User: How does this nanobody sit on its target, 50S ribosomal protein L29 from Desulforamulus?

Target: MSLTSEELREAMFRTRLEVFELMYQLRITTDPLERKSIKIRIKTLQRLHYWQIRQLQHLEEQECPLNK

Starting nanobody: EVQLVESGGGLVQPGGSLRLSCAASGGTSSSYDIGWFRQAPGKEREFVAAIDASEGITAYADSVKGRFTISADNSKNTAYLQMNSLKPEDTAVYYCAKFAGLGLQDWGQGTLVTVSS

A model of the two together, with the target as the first chain:
Amino acid sequence: MSLTSEELREAMFRTRLEVFELMYQLRITTDPLERKSIKIRIKTLQRLHYWQIRQLQHLEEQECPLNK
Amino acid sequence: EVQLVESGGGLVQPGGSLRLSCAASGGTSSSYDIGWFRQAPGKEREFVAAIDASEGITAYADSVKGRFTISADNSKNTAYLQMNSLKPEDTAVYYCAKFAGLGLQDWGQGTLVTVSS
Repeated sequence: MSLTSEELREAMFRTRLEVFELMYQLRITTDPLERKSIKIRIKTLQRLHYWQIRQLQHLEEQECPLNK
Repeated sequence: EVQLVESGGGLVQPGGSLRLSCAASGGTSSSYDIGWFRQAPGKEREFVAAIDASEGITAYADSVKGRFTISADNSKNTAYLQMNSLKPEDTAVYYCAKFAGLGLQDWGQGTLVTVSS
């Protein structure tokens, strides 16, 4: 994996944006099957986001171990 | 609680430009995202552009890439949407939203942009 901390931050931003858009869609969606599908995708992205947070902490320690 | 105030909307001819502002107040502001969305009459609200205000990372809808630019001024807690080469299909109420973390949604009241010859 050759992901930099900048690339990971961009991926994390896109994950947050997709969750935000899905939460808006869930608010206006009434069909129960569509609502369930949206909820599942939100949960999947939330889990990805927590994993991305852990990866970012690891990468930043390698890139700037003496900083902050 | 975060309050968002949009401004800068108006009437403009096709090919013209406008700059929208979204001023945020009342929150803690270490890291946060601001996005612009729009809703034309009879249509669903759609994504336009978003920025990670702390990192400067941006995203755009395909329909506005190359014409719109989002930016942020963290000293003023304000995001801007520069809209160039405006088309009649850009006519909509433009909303800004602040989202931080995975469940927060704060929306402004909207500013109307009308592009008409």

Expert: It lies against a helical surface. CDR1 and CDR2 cover target Phe13 and form salt bridges with target Arg9 and Arg16, while CDR3 and the framework surround target Leu17, Phe20 and Tyr24. Numbering is sequential along each chain, not by an antibody scheme. All structures and outcomes here are computed predictions, untested by experiment.

User: What about Ile51→Ser + Asp52→Glu + Leu102→Pro in the binder?

Expert: In CDR2, Ile51 grazes target Phe13, while Asp52 meets that ring and pairs with target Arg16. CDR3's Leu102 rests against target Arg16, Val19, Gln46 and His49. The variant scores far below the start, which remains the template, meaning the best design so far. No reliable pose emerges, and no single swap can be blamed.

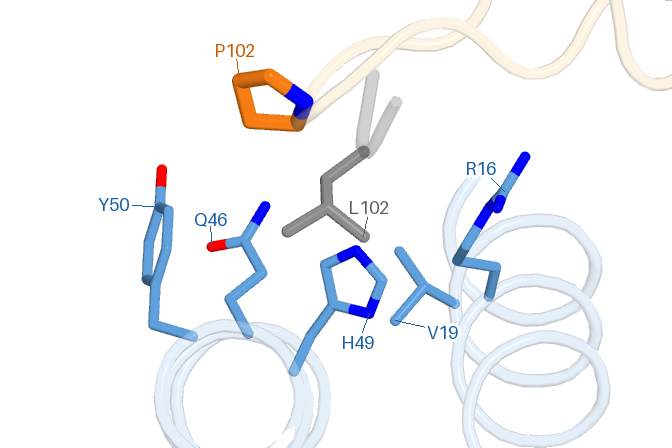
Leu102→Pro, with the old side chain gray, the new one orange, and target Arg16, Val19, Gln46, His49 and Tyr50 blue. Throughout, dashed lines are the polar contacts of just the one model drawn; the discussion ignores those that don't recur across predictions.

User: And Asp52→Tyr alone?

Expert: This replaces an acid paired with target Arg16 and is predicted to be strongly deleterious. The binder cannot be placed confidently; lost charge or added bulk may be responsible.

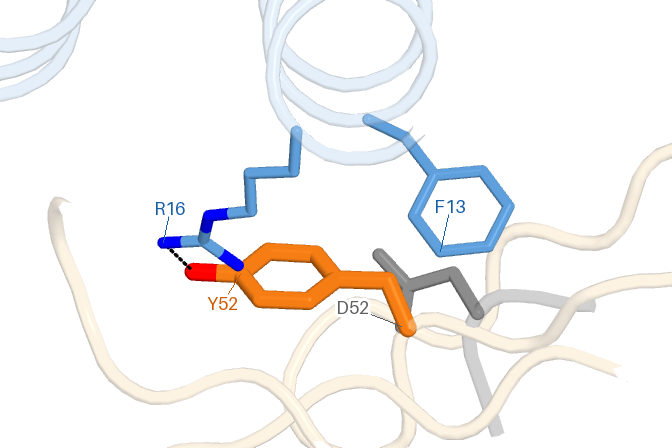
Asp52→Tyr beside target Phe13 and Arg16.

User: What does Ile57→Arg do?

Expert: Ile57 in CDR2 lies against target Arg9, Glu10 and Phe13. The swap is predicted to be neutral and is not kept. Arginine retains those contacts and adds salt bridges to target Glu6 and Glu10, perhaps offset by the cost of shedding water.

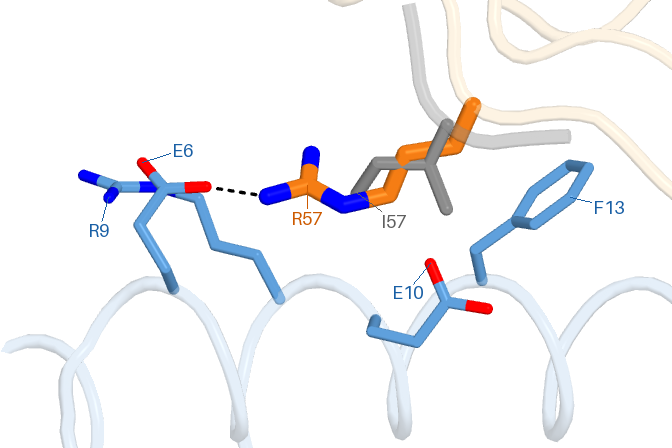
Ile57→Arg with target Glu6, Arg9, Glu10 and Phe13.

User: How about Thr58→Ser?

Expert: This CDR2 threonine only brushes target Phe13 and Arg14. The variant scores about level with the template, which stays. Serine is equally peripheral, so the lost methyl group probably matters little.

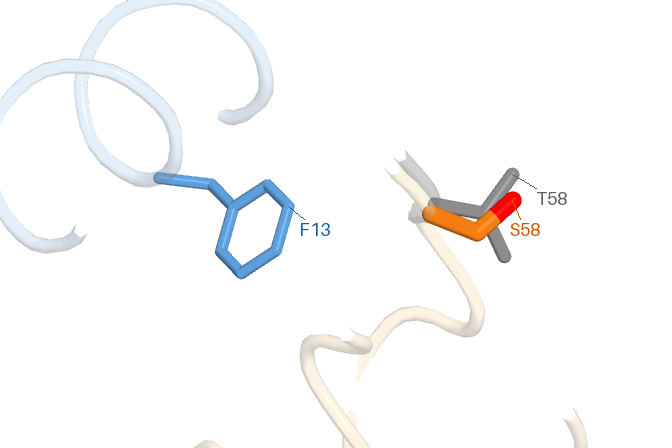
Thr58→Ser near target Phe13.

User: And Asp33→Tyr?

Expert: Asp33 in CDR1 touches target Phe13 and forms another salt bridge to target Arg16. The variant is inferior by the score and has no dependable pose, plausibly because tyrosine cannot replace that charge pairing.

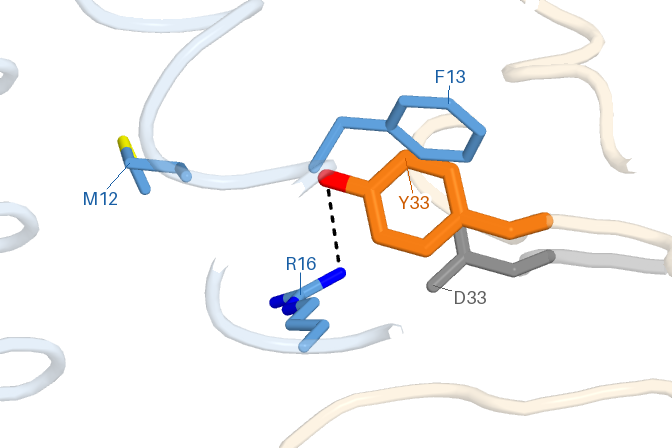
Asp33→Tyr with target Met12, Phe13 and Arg16.

User: What about Asp52→Leu?

Expert: Again the acid beside target Phe13 and Arg16 goes. This is predicted to destabilize the complex greatly, leaving its geometry uncertain. With tyrosine also disfavored, the site seems to need a short, negative side chain.

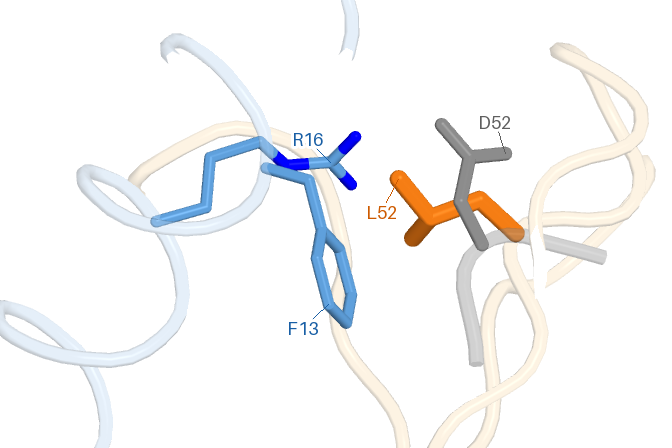
Asp52→Leu beside target Phe13 and Arg16.

User: How does Phe99→Trp fare?

Expert: Phe99 in CDR3 contacts target Arg16, Leu17 and Phe20. The swap is predicted to be beneficial, and this variant becomes the template. Tryptophan keeps the contacts with target Leu17 and Phe20, and its broader ring may cover that hydrophobic patch better.

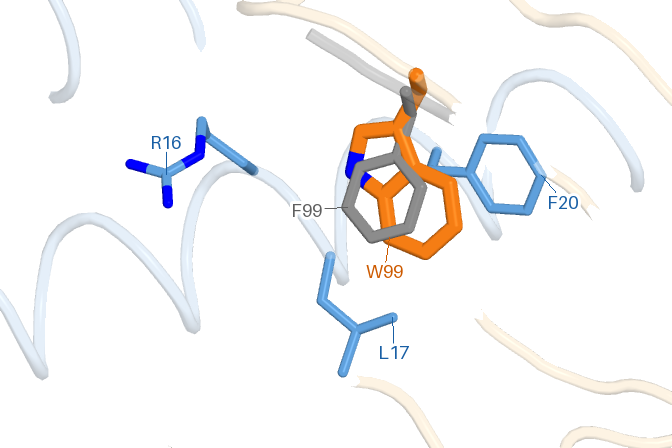
Phe99→Trp with target Arg16, Leu17 and Phe20.

User: What of Ile34→Met + Ala53→Val + Leu104→Ile?

Expert: These lie in CDR1, CDR2 and CDR3 respectively, none in consistent contact with the target. The variant scores above the template, so all three carry forward. The new residues make no steady contact either, though framework Phe37 now reaches target Glu21. The loops may settle differently, but the contacts cannot say which swap helps.

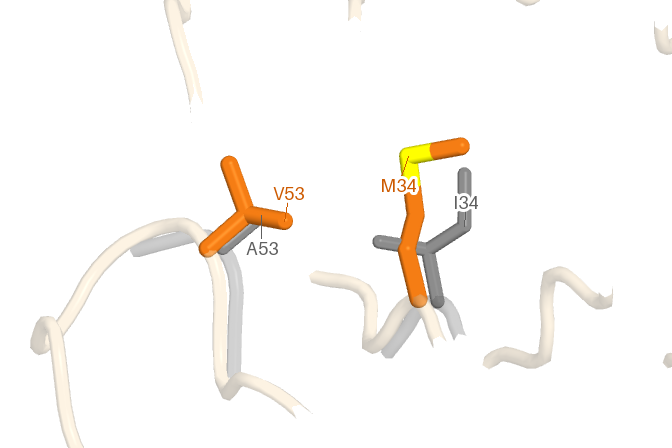
Ile34→Met and Ala53→Val, with no target residue near enough to draw.

User: And Glu55→Arg?

Expert: Glu55 in CDR2 leans on target Arg9 and forms a salt bridge with it. Reversing the charge is predicted to be neutral, and glutamate stays. The new arginine still touches target Arg9 despite their like charges, suggesting that this bridge contributes little.

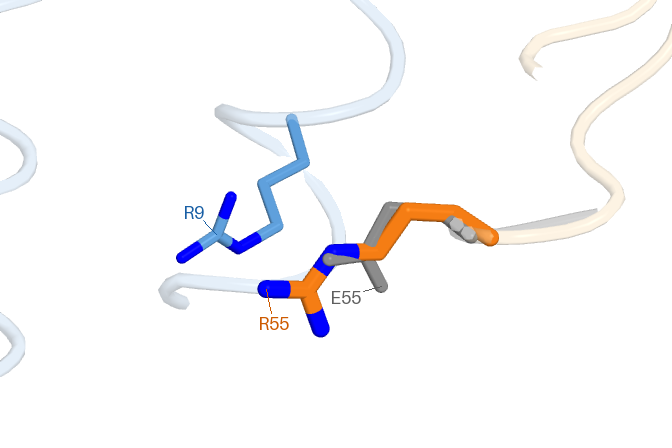
Glu55→Arg beside target Arg9.

User: What about Ser29→Phe + Glu55→Ser + Gln105→Asp?

Expert: Ser29 in CDR1 has no lasting contact, Glu55 pairs with target Arg9, and Gln105 in CDR3 meets target Phe20 and Met23. Together the swaps are predicted to be deleterious. Neither Phe29 nor Ser55 engages the target, and Asp105 keeps only target Phe20. A charge beside that ring may be costly, though its effect is not isolated.

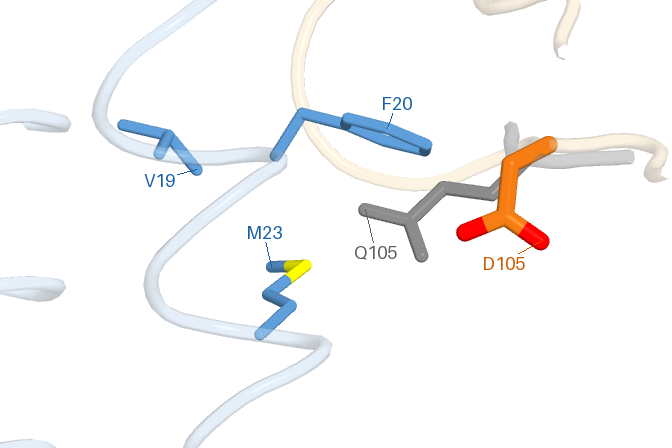
Gln105→Asp with target Val19, Phe20 and Met23.

User: And Trp99→Val?

Expert: Trp99 covers target Leu17 and Phe20. With valine, the design scores far below the template and has no trustworthy pose. A small branched side chain probably cannot fill the space that either aromatic ring occupies.

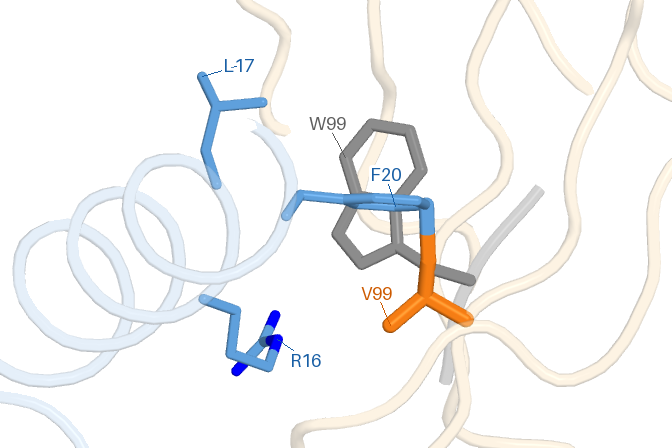
Trp99→Val with target Arg16, Leu17 and Phe20.

User: What happens with Gln105→Gly?

Expert: This removes the side chain lying against target Phe20 and Met23. The variant is superior by the score and becomes the template. Glycine only skims target Phe20, and binder Glu55 loses its packing against target Arg9 while keeping the salt bridge. Lost contacts do not explain the gain; backbone freedom or relieved crowding might.

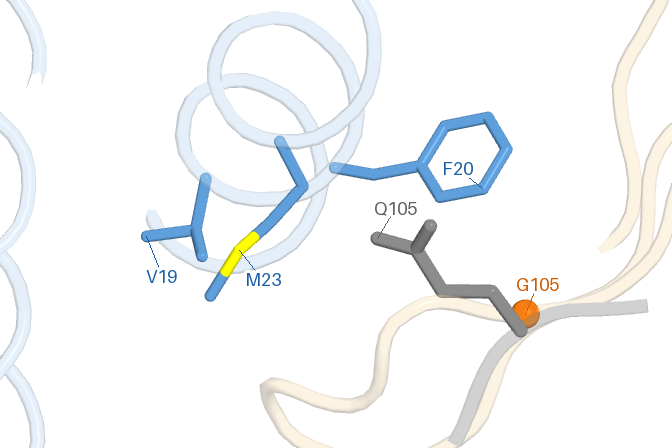
Gln105→Gly with target Val19, Phe20 and Met23.

User: And Gly105→Tyr?

Expert: Glycine hardly reaches target Phe20. Replacing it is predicted to destabilize the complex. Yet tyrosine contacts target Phe20 and Met23, and binder Glu55 and Trp99 gain packing against target Arg9 and Arg16 respectively. Room or flexibility here seems to matter more than added contact.

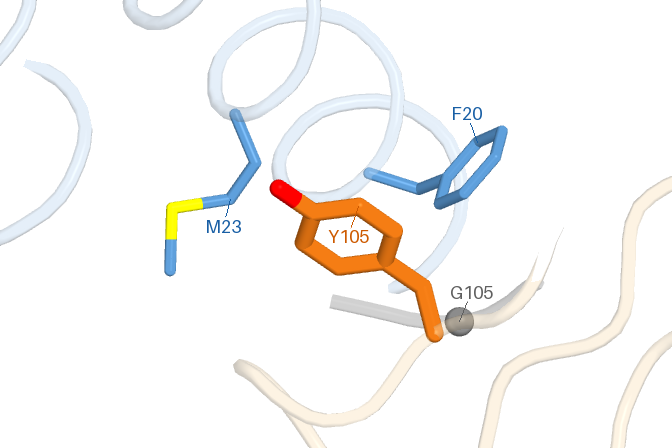
Gly105→Tyr beside target Phe20 and Met23.

User: How about Asp33→Tyr + Leu102→Thr + Ile104→Tyr?

Expert: Asp33 pairs with target Arg16, Leu102 nestles among target Arg16, Val19, Gln46 and His49, and Ile104 grazes target Phe20 and Arg27. This variant is far inferior by the score. Tyr33 touches target Phe13 and hydrogen-bonds to target Arg16, but the salt bridges from binder positions 33 and 52 both vanish. Thr102 makes only faint contact, while Tyr104 reaches target Met23. The lost bridges and leucine packing are likely, but inseparable, causes.

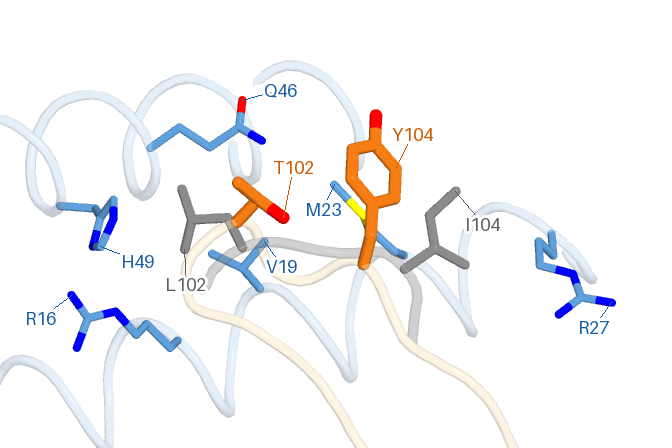
Leu102→Thr and Ile104→Tyr with target Arg16, Val19, Met23, Arg27, Gln46 and His49.

User: What does Ile104→Val do?

Expert: Ile104 sits at the fringe of target Phe20 and Arg27. Shortening it is predicted to be neutral, so isoleucine stays. Valine settles against target Met23, a contact that apparently adds little.

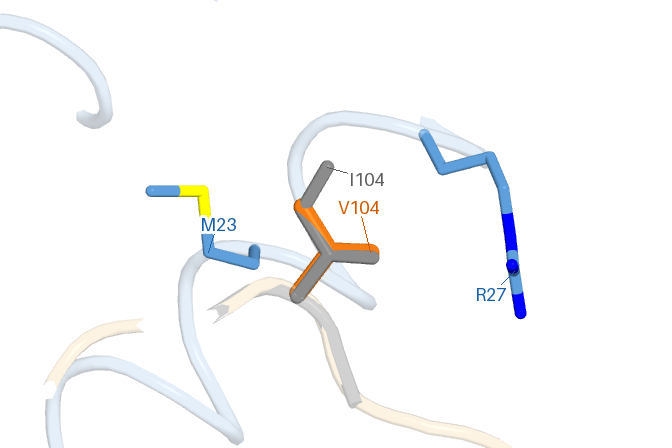
Ile104→Val near target Met23 and Arg27.

User: And Gly103→Gln?

Expert: Gly103 in CDR3 lightly touches target Phe20. The variant scores on a par with the template and is not adopted. Glutamine brushes target Met23, while binder Glu55, Trp99 and Ile104 gain packing against target Arg9, Arg16 and Met23 respectively. The position probably has room to spare.

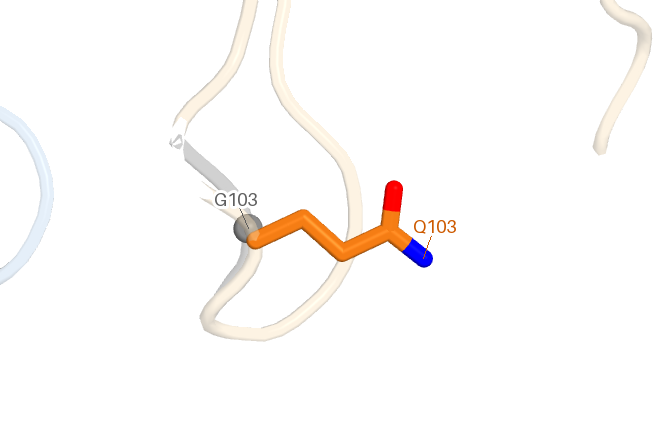
Gly103→Gln, with no target residue near enough to draw.

User: What about Gly101→Asp + Leu102→Gln + Gly105→Ser?

Expert: These CDR3 glycines skim target Arg16 and Phe20 respectively, and Leu102 fills its site by target Val19. The combination is predicted to be strongly deleterious. Asp101 meets target His49, Ser105 meets target Phe20, and binder Glu55 and Trp99 gain packing, but Gln102 has no stable contact. Losing leucine's hydrophobic fit is a plausible cause, as is losing the flexible glycines.

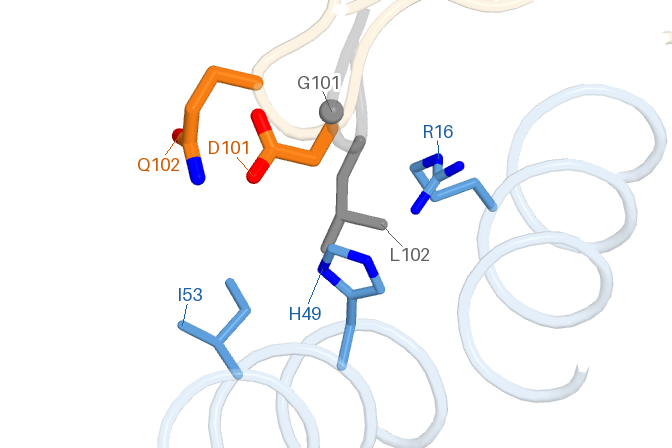
Leu102→Gln and Gly101→Asp with target Arg16, His49 and Ile53, the old binder overlaid on the new pose.

User: Which design comes out best overall?

Expert: The template carrying Ile34→Met + Ala53→Val + Phe99→Trp + Leu104→Ile + Gln105→Gly. It scores far above the start, and its interface is confidently predicted.

Its sequence: EVQLVESGGGLVQPGGSLRLSCAASGGTSSSYDMGWFRQAPGKEREFVAAIDVSEGITAYADSVKGRFTISADNSKNTAYLQMNSLKPEDTAVYYCAKWAGLGIGDWGQGTLVTVSS

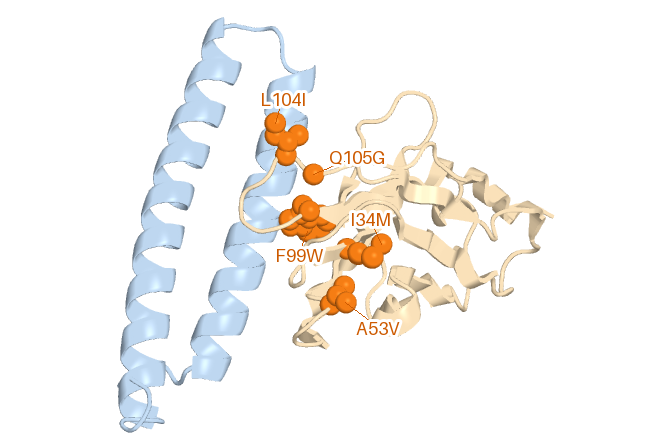
The whole final complex, with the target pale blue, the binder pale orange and side chains that differ from the start as orange spheres.

User: So what does this target want from a binder?

Expert: The predictions favor aspartates at binder positions 33 and 52, both paired with target Arg16, and a large aromatic at 99, preferably tryptophan, over target Leu17 and Phe20. They favor glycine at 105 and probably leucine at 102, though that leucine is only ever replaced alongside other swaps. Binder Met34, Val53 and Ile104 are favored as a group. Framework Phe37, Arg45, Phe47 and Trp107 line target Leu17, Phe20 and Tyr24, but are never varied.

Binder positions 55, 57, 58, 103 and 104 tolerate the single swaps tried, with no predicted gain even from extra salt bridges. The predictions argue against uncharged replacements for the two aspartates, a small residue at 99, bulk at 105 and, less certainly, polar residues or proline at 102.